# Tuning a nanobody against an anti-sigma factor antagonist

The surface this nanobody covers is a mostly helical face of an anti-sigma factor antagonist from an uncultured Sulfurovum species. It combines exposed leucines, isoleucines and a phenylalanine with small polar side chains and several lysines. All structures and outcomes here come from computational prediction, not measurement, and real binding may differ.

Target sequence: MTKITQVENSKQIIVDIKRKKLDVSNMKALKDDILKVIGEENHHLIINLKEVEFIDSSGLSVLISVFKHLKTLEGSLELSALNEQPIELLEITQLDKIFTITEASN

Starting nanobody: QVQLQESGGGLVQAGGSLRLSCKASGIDVSRVLMTWYRQAPGKERELVALIYLKNIIDTVDSVKGRFTISRDNVQNTVYLEMNNLKPEDTAVYYCNAFPVGLDIDYWGQGTQVTVSS

Predicted complex (target, then binder):
């Protein structure tokens, strides 16, 4: 499940992920929801991962797909509020060099 | 210099198969994000499939189960195996390489795939 907030006076959308895990069981539905929100007009996306404690390779592949899609629209993707396991996964895969990441507050 | 050369396109009847190749030089396909895109006439370029590292793979829903992306690290080549082709798969297919940390996309010149009904 996701909560979607459009930031006033911008083309920026915030997507709050209301799941503890991003894995094969939910990533197709999440990918579909995110792509619909982007549509033709919303090209700057912030994904809030505060509640996400675990991401697997299926979850990563979707995040990469969303990133590449936004690049074709000359938009941007930011990941925010990452927990420990997602941070470690991005570092091991070097995807921390691709994604714009807002440091999680304590 | 980084160069990507696609091959394997052509004319095929619906239900048929093709295997596209993307031969890379100047870049190691096993260490960068490799993506196949396609662009049909009058349409926006769309992502078809991607592969990164050992097992980070995604395919667009419209081709899931029919197209498979793979990589041969010895030949430094990425493949797109396309089965059960449909007329809506008609497009120019492009290989893209995106080195992590450089924010630079490298593109091949594309290969035409035409699926007749």

Numbering runs sequentially along each chain rather than following an antibody scheme, and residues belong to the nanobody unless marked as the target's. Each variant is built from, and compared with, the best design so far, called the incumbent.

## D58E

D58 in CDR2 forms a salt bridge with target K31, hydrogen-bonds to target S65 and rests against target S61. Lengthening it to glutamate is predicted to weaken binding, so the starting design remains the incumbent.

E58 keeps the salt bridge and the contact with target S61 but loses the hydrogen bond. The extra methylene probably carries the carboxylate too far to serve both polar partners.

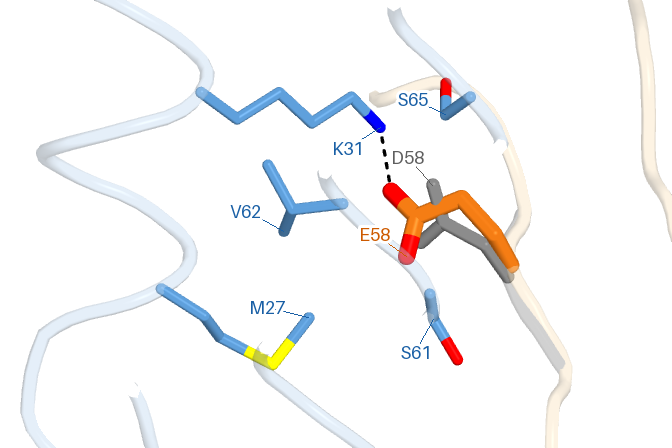
D58E near target K31, S61 and S65, with the old side chain in gray, the new one in orange and target residues in blue. Dashes in these pictures mark polar contacts in a single prediction; the description keeps to bonds found in a majority of the models.

## I57V

I57 in CDR2 hydrogen-bonds to target S61 through its backbone. With valine here, predicted binding is essentially unchanged, and the incumbent stays.

V57 makes the same bond. A main-chain interaction plausibly cares little about one methyl group on the side chain.

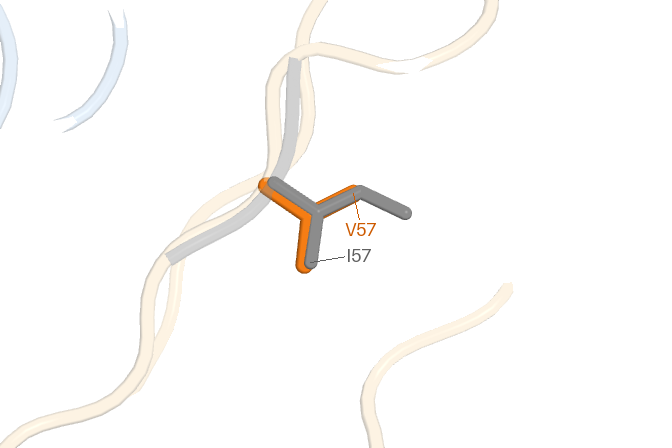
Close-up of I57V, with no target residue near enough to be drawn.

## T35L, I56T, I57V and D58A

T35 in CDR1 only grazes target K68. In CDR2, I56 lies against target L60 and S61, I57 supplies its backbone bond, and D58 links target K31 and S65. The four changes bring a large predicted loss and are dropped.

The variant has no reliable placement on the target. Alanine cannot make the polar bonds of aspartate, and threonine offers less hydrophobic surface than isoleucine, but crowding by L35 could also contribute.

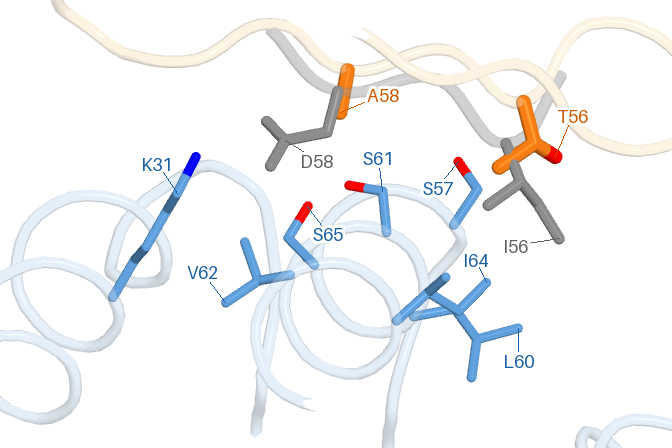
I56T and D58A laid onto the earlier design's pose, near target K31, L60, S61 and S65.

## Y52Q, D58N, N96R and G101S

Y52 in CDR2 contacts target T93 and L95 and hydrogen-bonds to the backbone of that threonine, while D58 pairs with target K31. In CDR3, N96 hydrogen-bonds to target K68 and G101 brushes target K97. Predicted affinity falls steeply, and none of these changes is kept.

No trustworthy pose emerges. Losing an aromatic ring, neutralizing a salt-bridge partner and placing arginine beside a lysine are all plausible causes that this variant cannot separate.

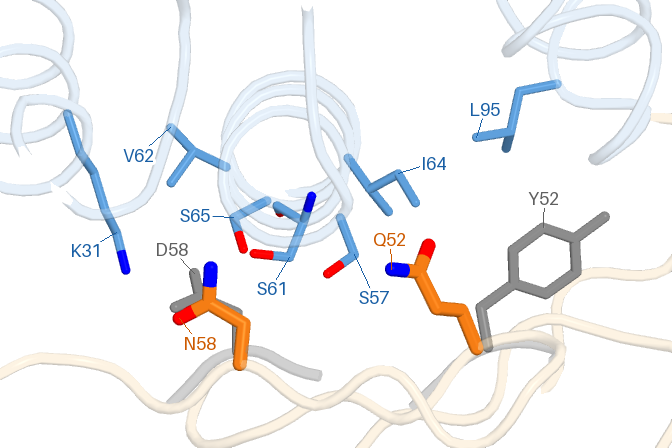
Y52Q and D58N laid onto the earlier design's pose, near target K31, S65 and L95.

## K54P and G101L

K54 in CDR2 has no consistent target contact, and G101 only skims target K97. Proline and leucine at these positions leave predicted affinity about level, so the incumbent stands.

P54 also makes no steady contact. L101 settles against target K97, but V100 loses its contact with target Q94, so one interaction may simply be traded for another.

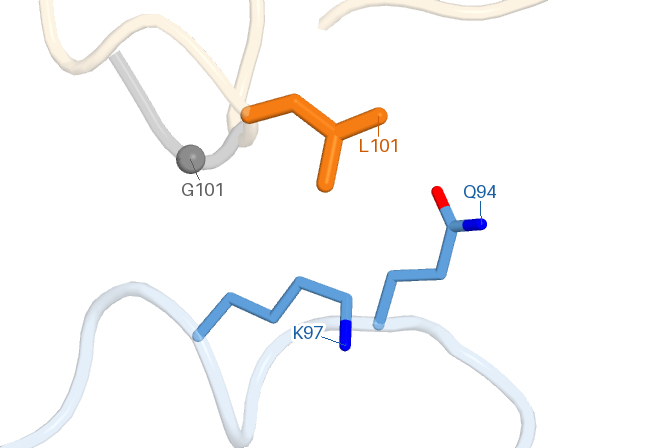
G101L beside target Q94 and K97.

## L50S

L50 in CDR2 sits against target I64 and S65, near the middle of the covered face. Serine is predicted to weaken binding severely and is rejected.

The complex can no longer be modelled with confidence. Since this is the only change, it points to L50 as an anchor, probably because a small hydroxyl side chain cannot cover target I64 as leucine does.

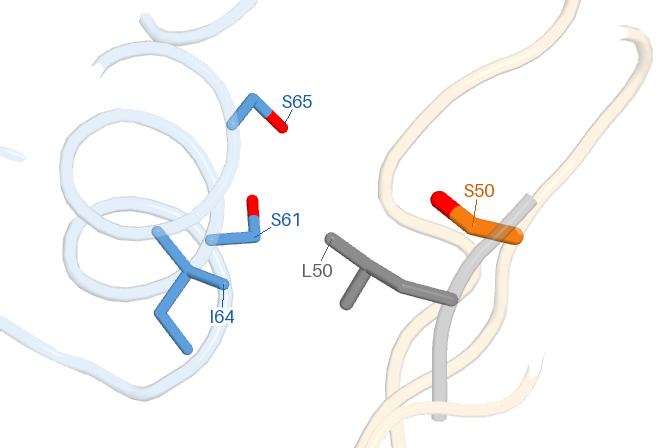
L50S beside target S61, I64 and S65.

## L33P, Y52A, L53V and D105S

L33 in CDR1 touches target I64 and K68. Y52 and L53 in CDR2 both meet target T93, and D105 in CDR3 forms salt bridges with target K68 and K71. Together, the changes are expected to reduce affinity greatly, and the incumbent is retained.

The binding mode becomes uncertain. The set removes hydrophobic bulk and a negative charge, and proline may distort the strand around position 33, so no single change can be blamed.

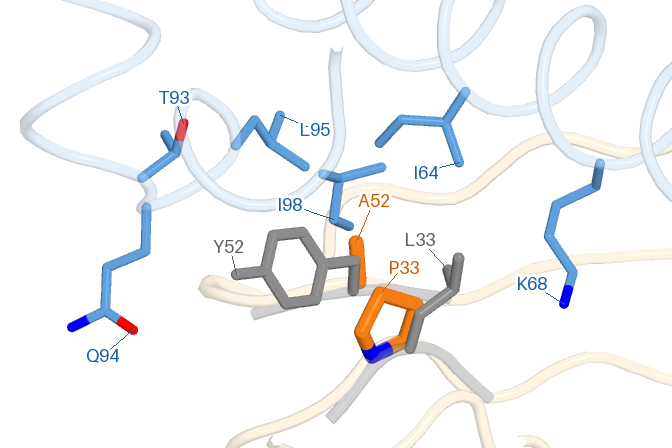
Y52A and L33P laid onto the earlier design's pose, near target I64, K68, T93 and L95.

## I56L and V100I

I56 contacts target L60 and S61, while V100 in CDR3 meets target Q94, K97 and I98. This pair of conservative changes is predicted to strengthen binding, and the variant becomes the incumbent.

L56 keeps target L60 and exchanges target S61 for S57 and I64. I100 retains target K97 and I98 but not Q94. Leucine branches farther from the backbone than isoleucine, which may suit this hydrophobic patch, although either change could account for the gain.

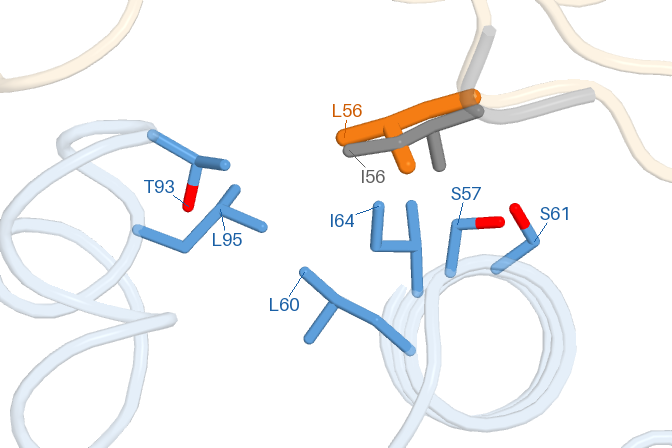
I56L among target S57, L60, S61 and I64.

## L50Q

Position 50 still holds the leucine that covers target I64 and S65. With glutamine, predicted binding is sharply reduced, and the change is discarded.

As with serine, no dependable pose is found. Glutamine is close to leucine in size, so the two results suggest that this site needs hydrophobic character and that bulk alone is insufficient.

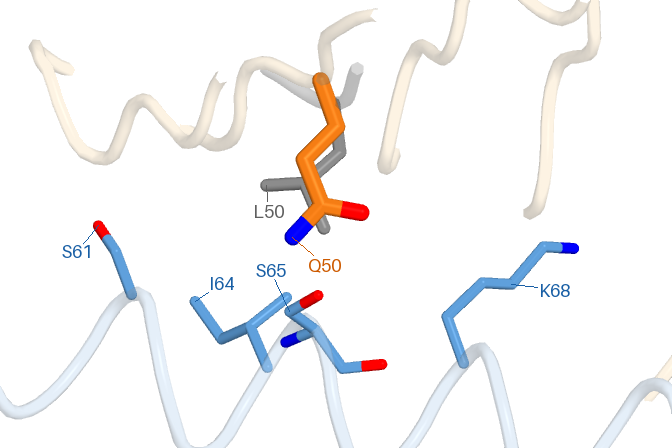
L50Q beside target S61, I64, S65 and K68.

## G101P

G101 makes only glancing contact with target K97. Replacing it with the much more rigid proline yields no appreciable predicted gain or loss, so glycine stays.

P101 now leans on target K97, while I100 lets go of that lysine. The contact appears merely to pass between neighbors.

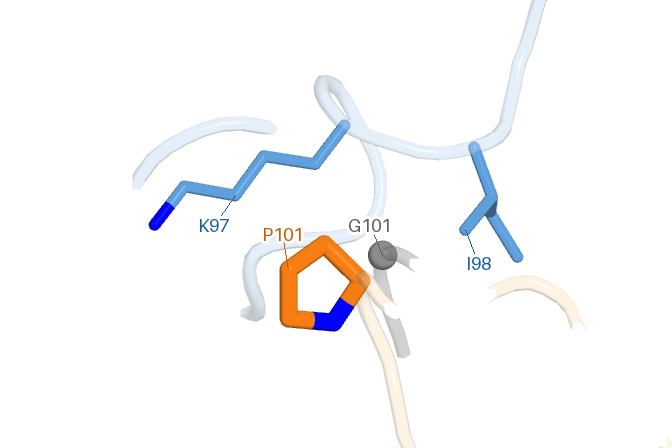
G101P beside target K97 and I98.

## V29N, S30P, K54P and D103G

V29 and S30 in CDR1 and K54 in CDR2 have no lasting contact with the target, whereas D103 in CDR3 forms a salt bridge with target K71. Predicted affinity rises, and all four changes pass into the new incumbent.

N29, P30 and P54 make no steady contacts either. G103 only grazes target K71, and L56 loses touch with target I64, so the contacts do not explain the gain. Altered loop shape or stiffness is one possibility. The D103 salt bridge is evidently dispensable in this combination.

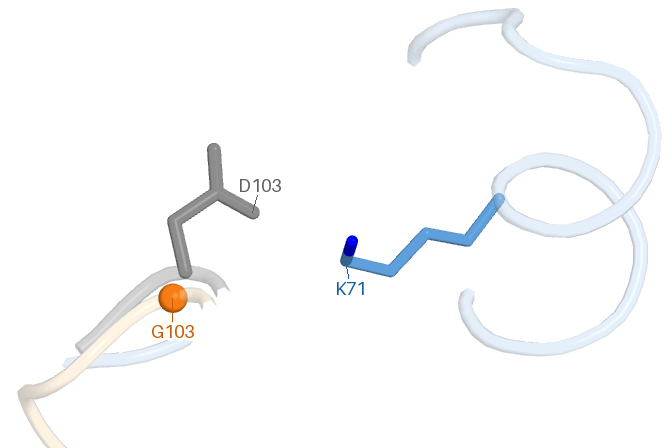
D103G beside target K71.

## G101P again

In the current incumbent, G101 has no steady contact with the target. Proline is now expected to enhance affinity, and this variant takes over.

P101 again takes the contact with target K97 from I100, but this time I100 picks up target Q94. The nearby G103 may let the loop accommodate proline differently, though that is untested. A change that is neutral in one background can be worth retrying in another.

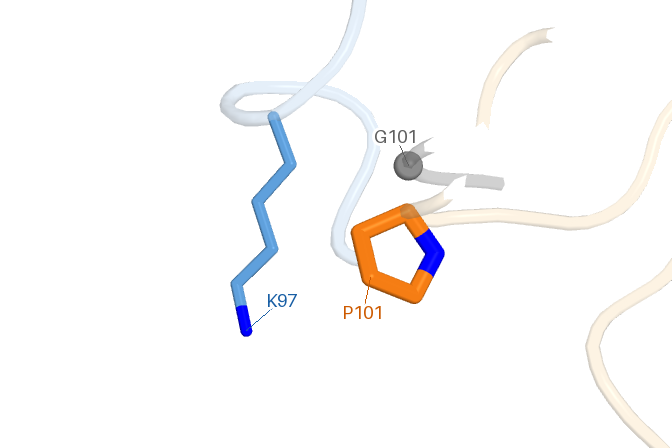
G101P beside target K97.

## L53R, L56N, D58L and N96Y

L53 touches target T93, and L56 lies against target S57 and L60. D58 bonds to target K31 and S65, and N96 to target K68. The result is a heavy predicted loss, leaving the incumbent in place.

The nanobody adopts a different pose, with N56 and L58 against target I92, Y96 against target S57 and S58, and R53 just reaching target Q94. Turning two hydrophobic residues polar and two polar residues bulky probably spoils the match to the original site.

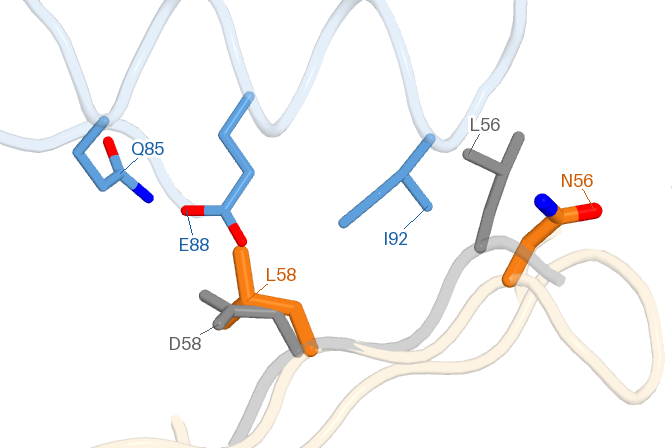
D58L and L56N near target Q85, E88 and I92, with the old binder laid onto the new pose.

## L56H and I100R

L56 meets target S57 and L60, and I100 meets target Q94 and I98. With histidine and arginine in their places, predicted affinity drops a long way, and neither is adopted.

The modelled placement is unreliable. Both changes bring polar groups toward aliphatic target residues, and arginine adds positive charge near target K97. Either could be responsible.

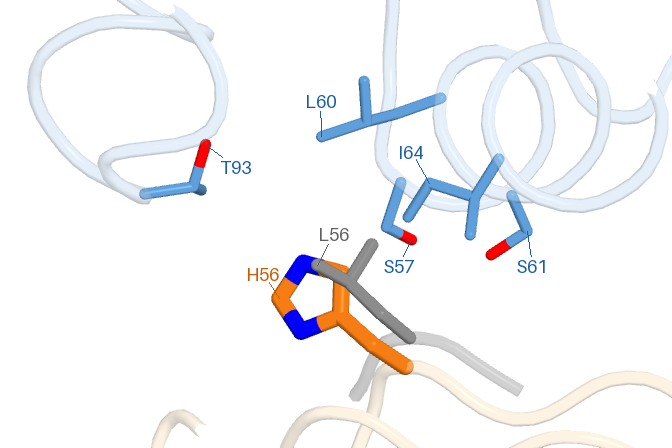
L56H laid onto the earlier design's pose, near target S57, L60 and I64.

## T35D, I100V, P101L and D105W

T35 lightly touches target K68, I100 and P101 cover target Q94, K97 and I98, and D105 bridges target K68 and K71. Predicted binding is greatly reduced, so the incumbent holds.

No convincing complex is obtained. V100 and L101 were tolerated together in an earlier background, which casts more suspicion on the other two changes. Tryptophan cannot form salt bridges, and D35 may bury a charge in a tight space.

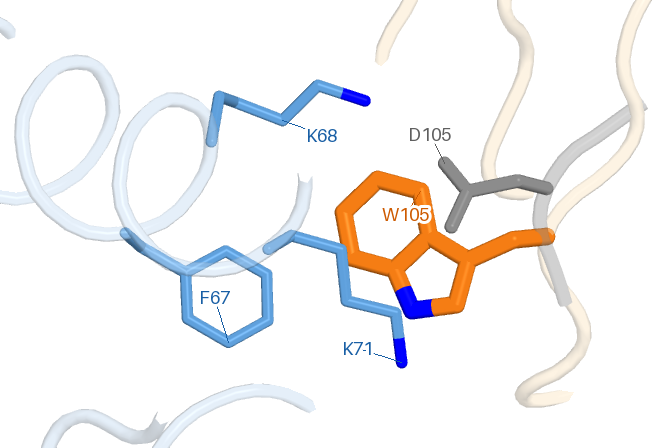
D105W beside target F67, K68 and K71.

## T35Y

T35 has only a marginal contact with target K68. Tyrosine here is predicted to weaken binding drastically and is not carried forward.

The pose is again unresolved, possibly because the ring has no room between the two proteins. Every variant that replaces T35 fares badly, but only this one isolates the position. A residue with little contact is not necessarily free to change.

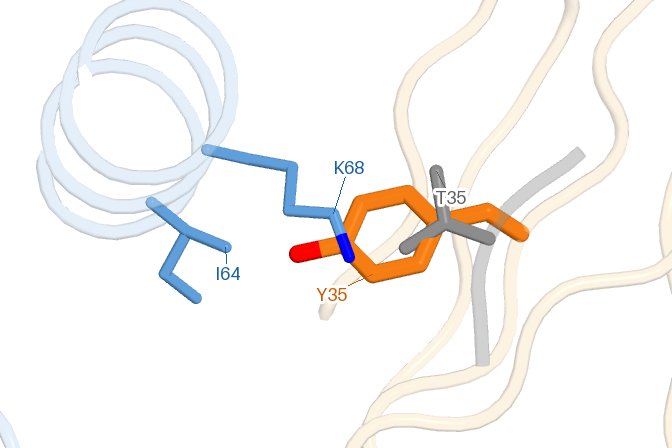
T35Y beside target I64 and K68.

## The resulting design

The best design overall carries V29N, S30P, K54P, I56L, V100I, G101P and D103G. Its predicted binding is greatly improved over the start, and its interface is modelled with confidence. The unchanged R31 in CDR1 now hydrogen-bonds to the backbones of target I92 and T93 and touches target Q94.

Final nanobody: QVQLQESGGGLVQAGGSLRLSCKASGIDNPRVLMTWYRQAPGKERELVALIYLPNLIDTVDSVKGRFTISRDNVQNTVYLEMNNLKPEDTAVYYCNAFPIPLGIDYWGQGTQVTVSS

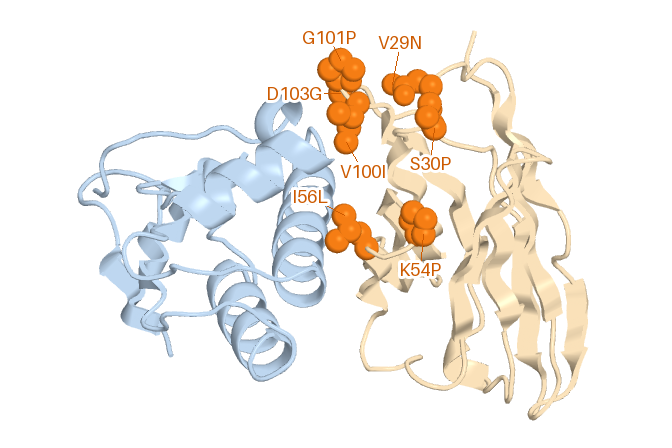
The whole final complex, with the target in pale blue, the nanobody in pale orange and side chains that differ from the start as orange spheres.

## What this target wants from a binder

The predictions favor hydrophobic cover for target I64 and its surroundings. The clearest case is leucine at position 50, joined by L33 and Y52, with L56 against target L60. In CDR3, F98 meets target F67 and I98, while I100 and P101 cover target Q94, K97 and I98. Support for these other positions comes from modelled contacts and combined changes, except for P101, whose benefit depends on the background.

Around this core, the modelled interface pairs short acidic or polar side chains with lysines. Aspartate is preferred to glutamate at 58, where it reaches both target K31 and S65. D61 pairs with target K28, N96 with target K68, and D105 with target K68 and K71. Position 57 accepts isoleucine or valine, and the predictions allow proline at 30 and 54 and glycine at 103.

They argue against polar residues at 50 and a large ring at 35. Less directly, they also discourage polar replacements at 56 and 100, and sets of changes that strip out Y52, D58 or D105.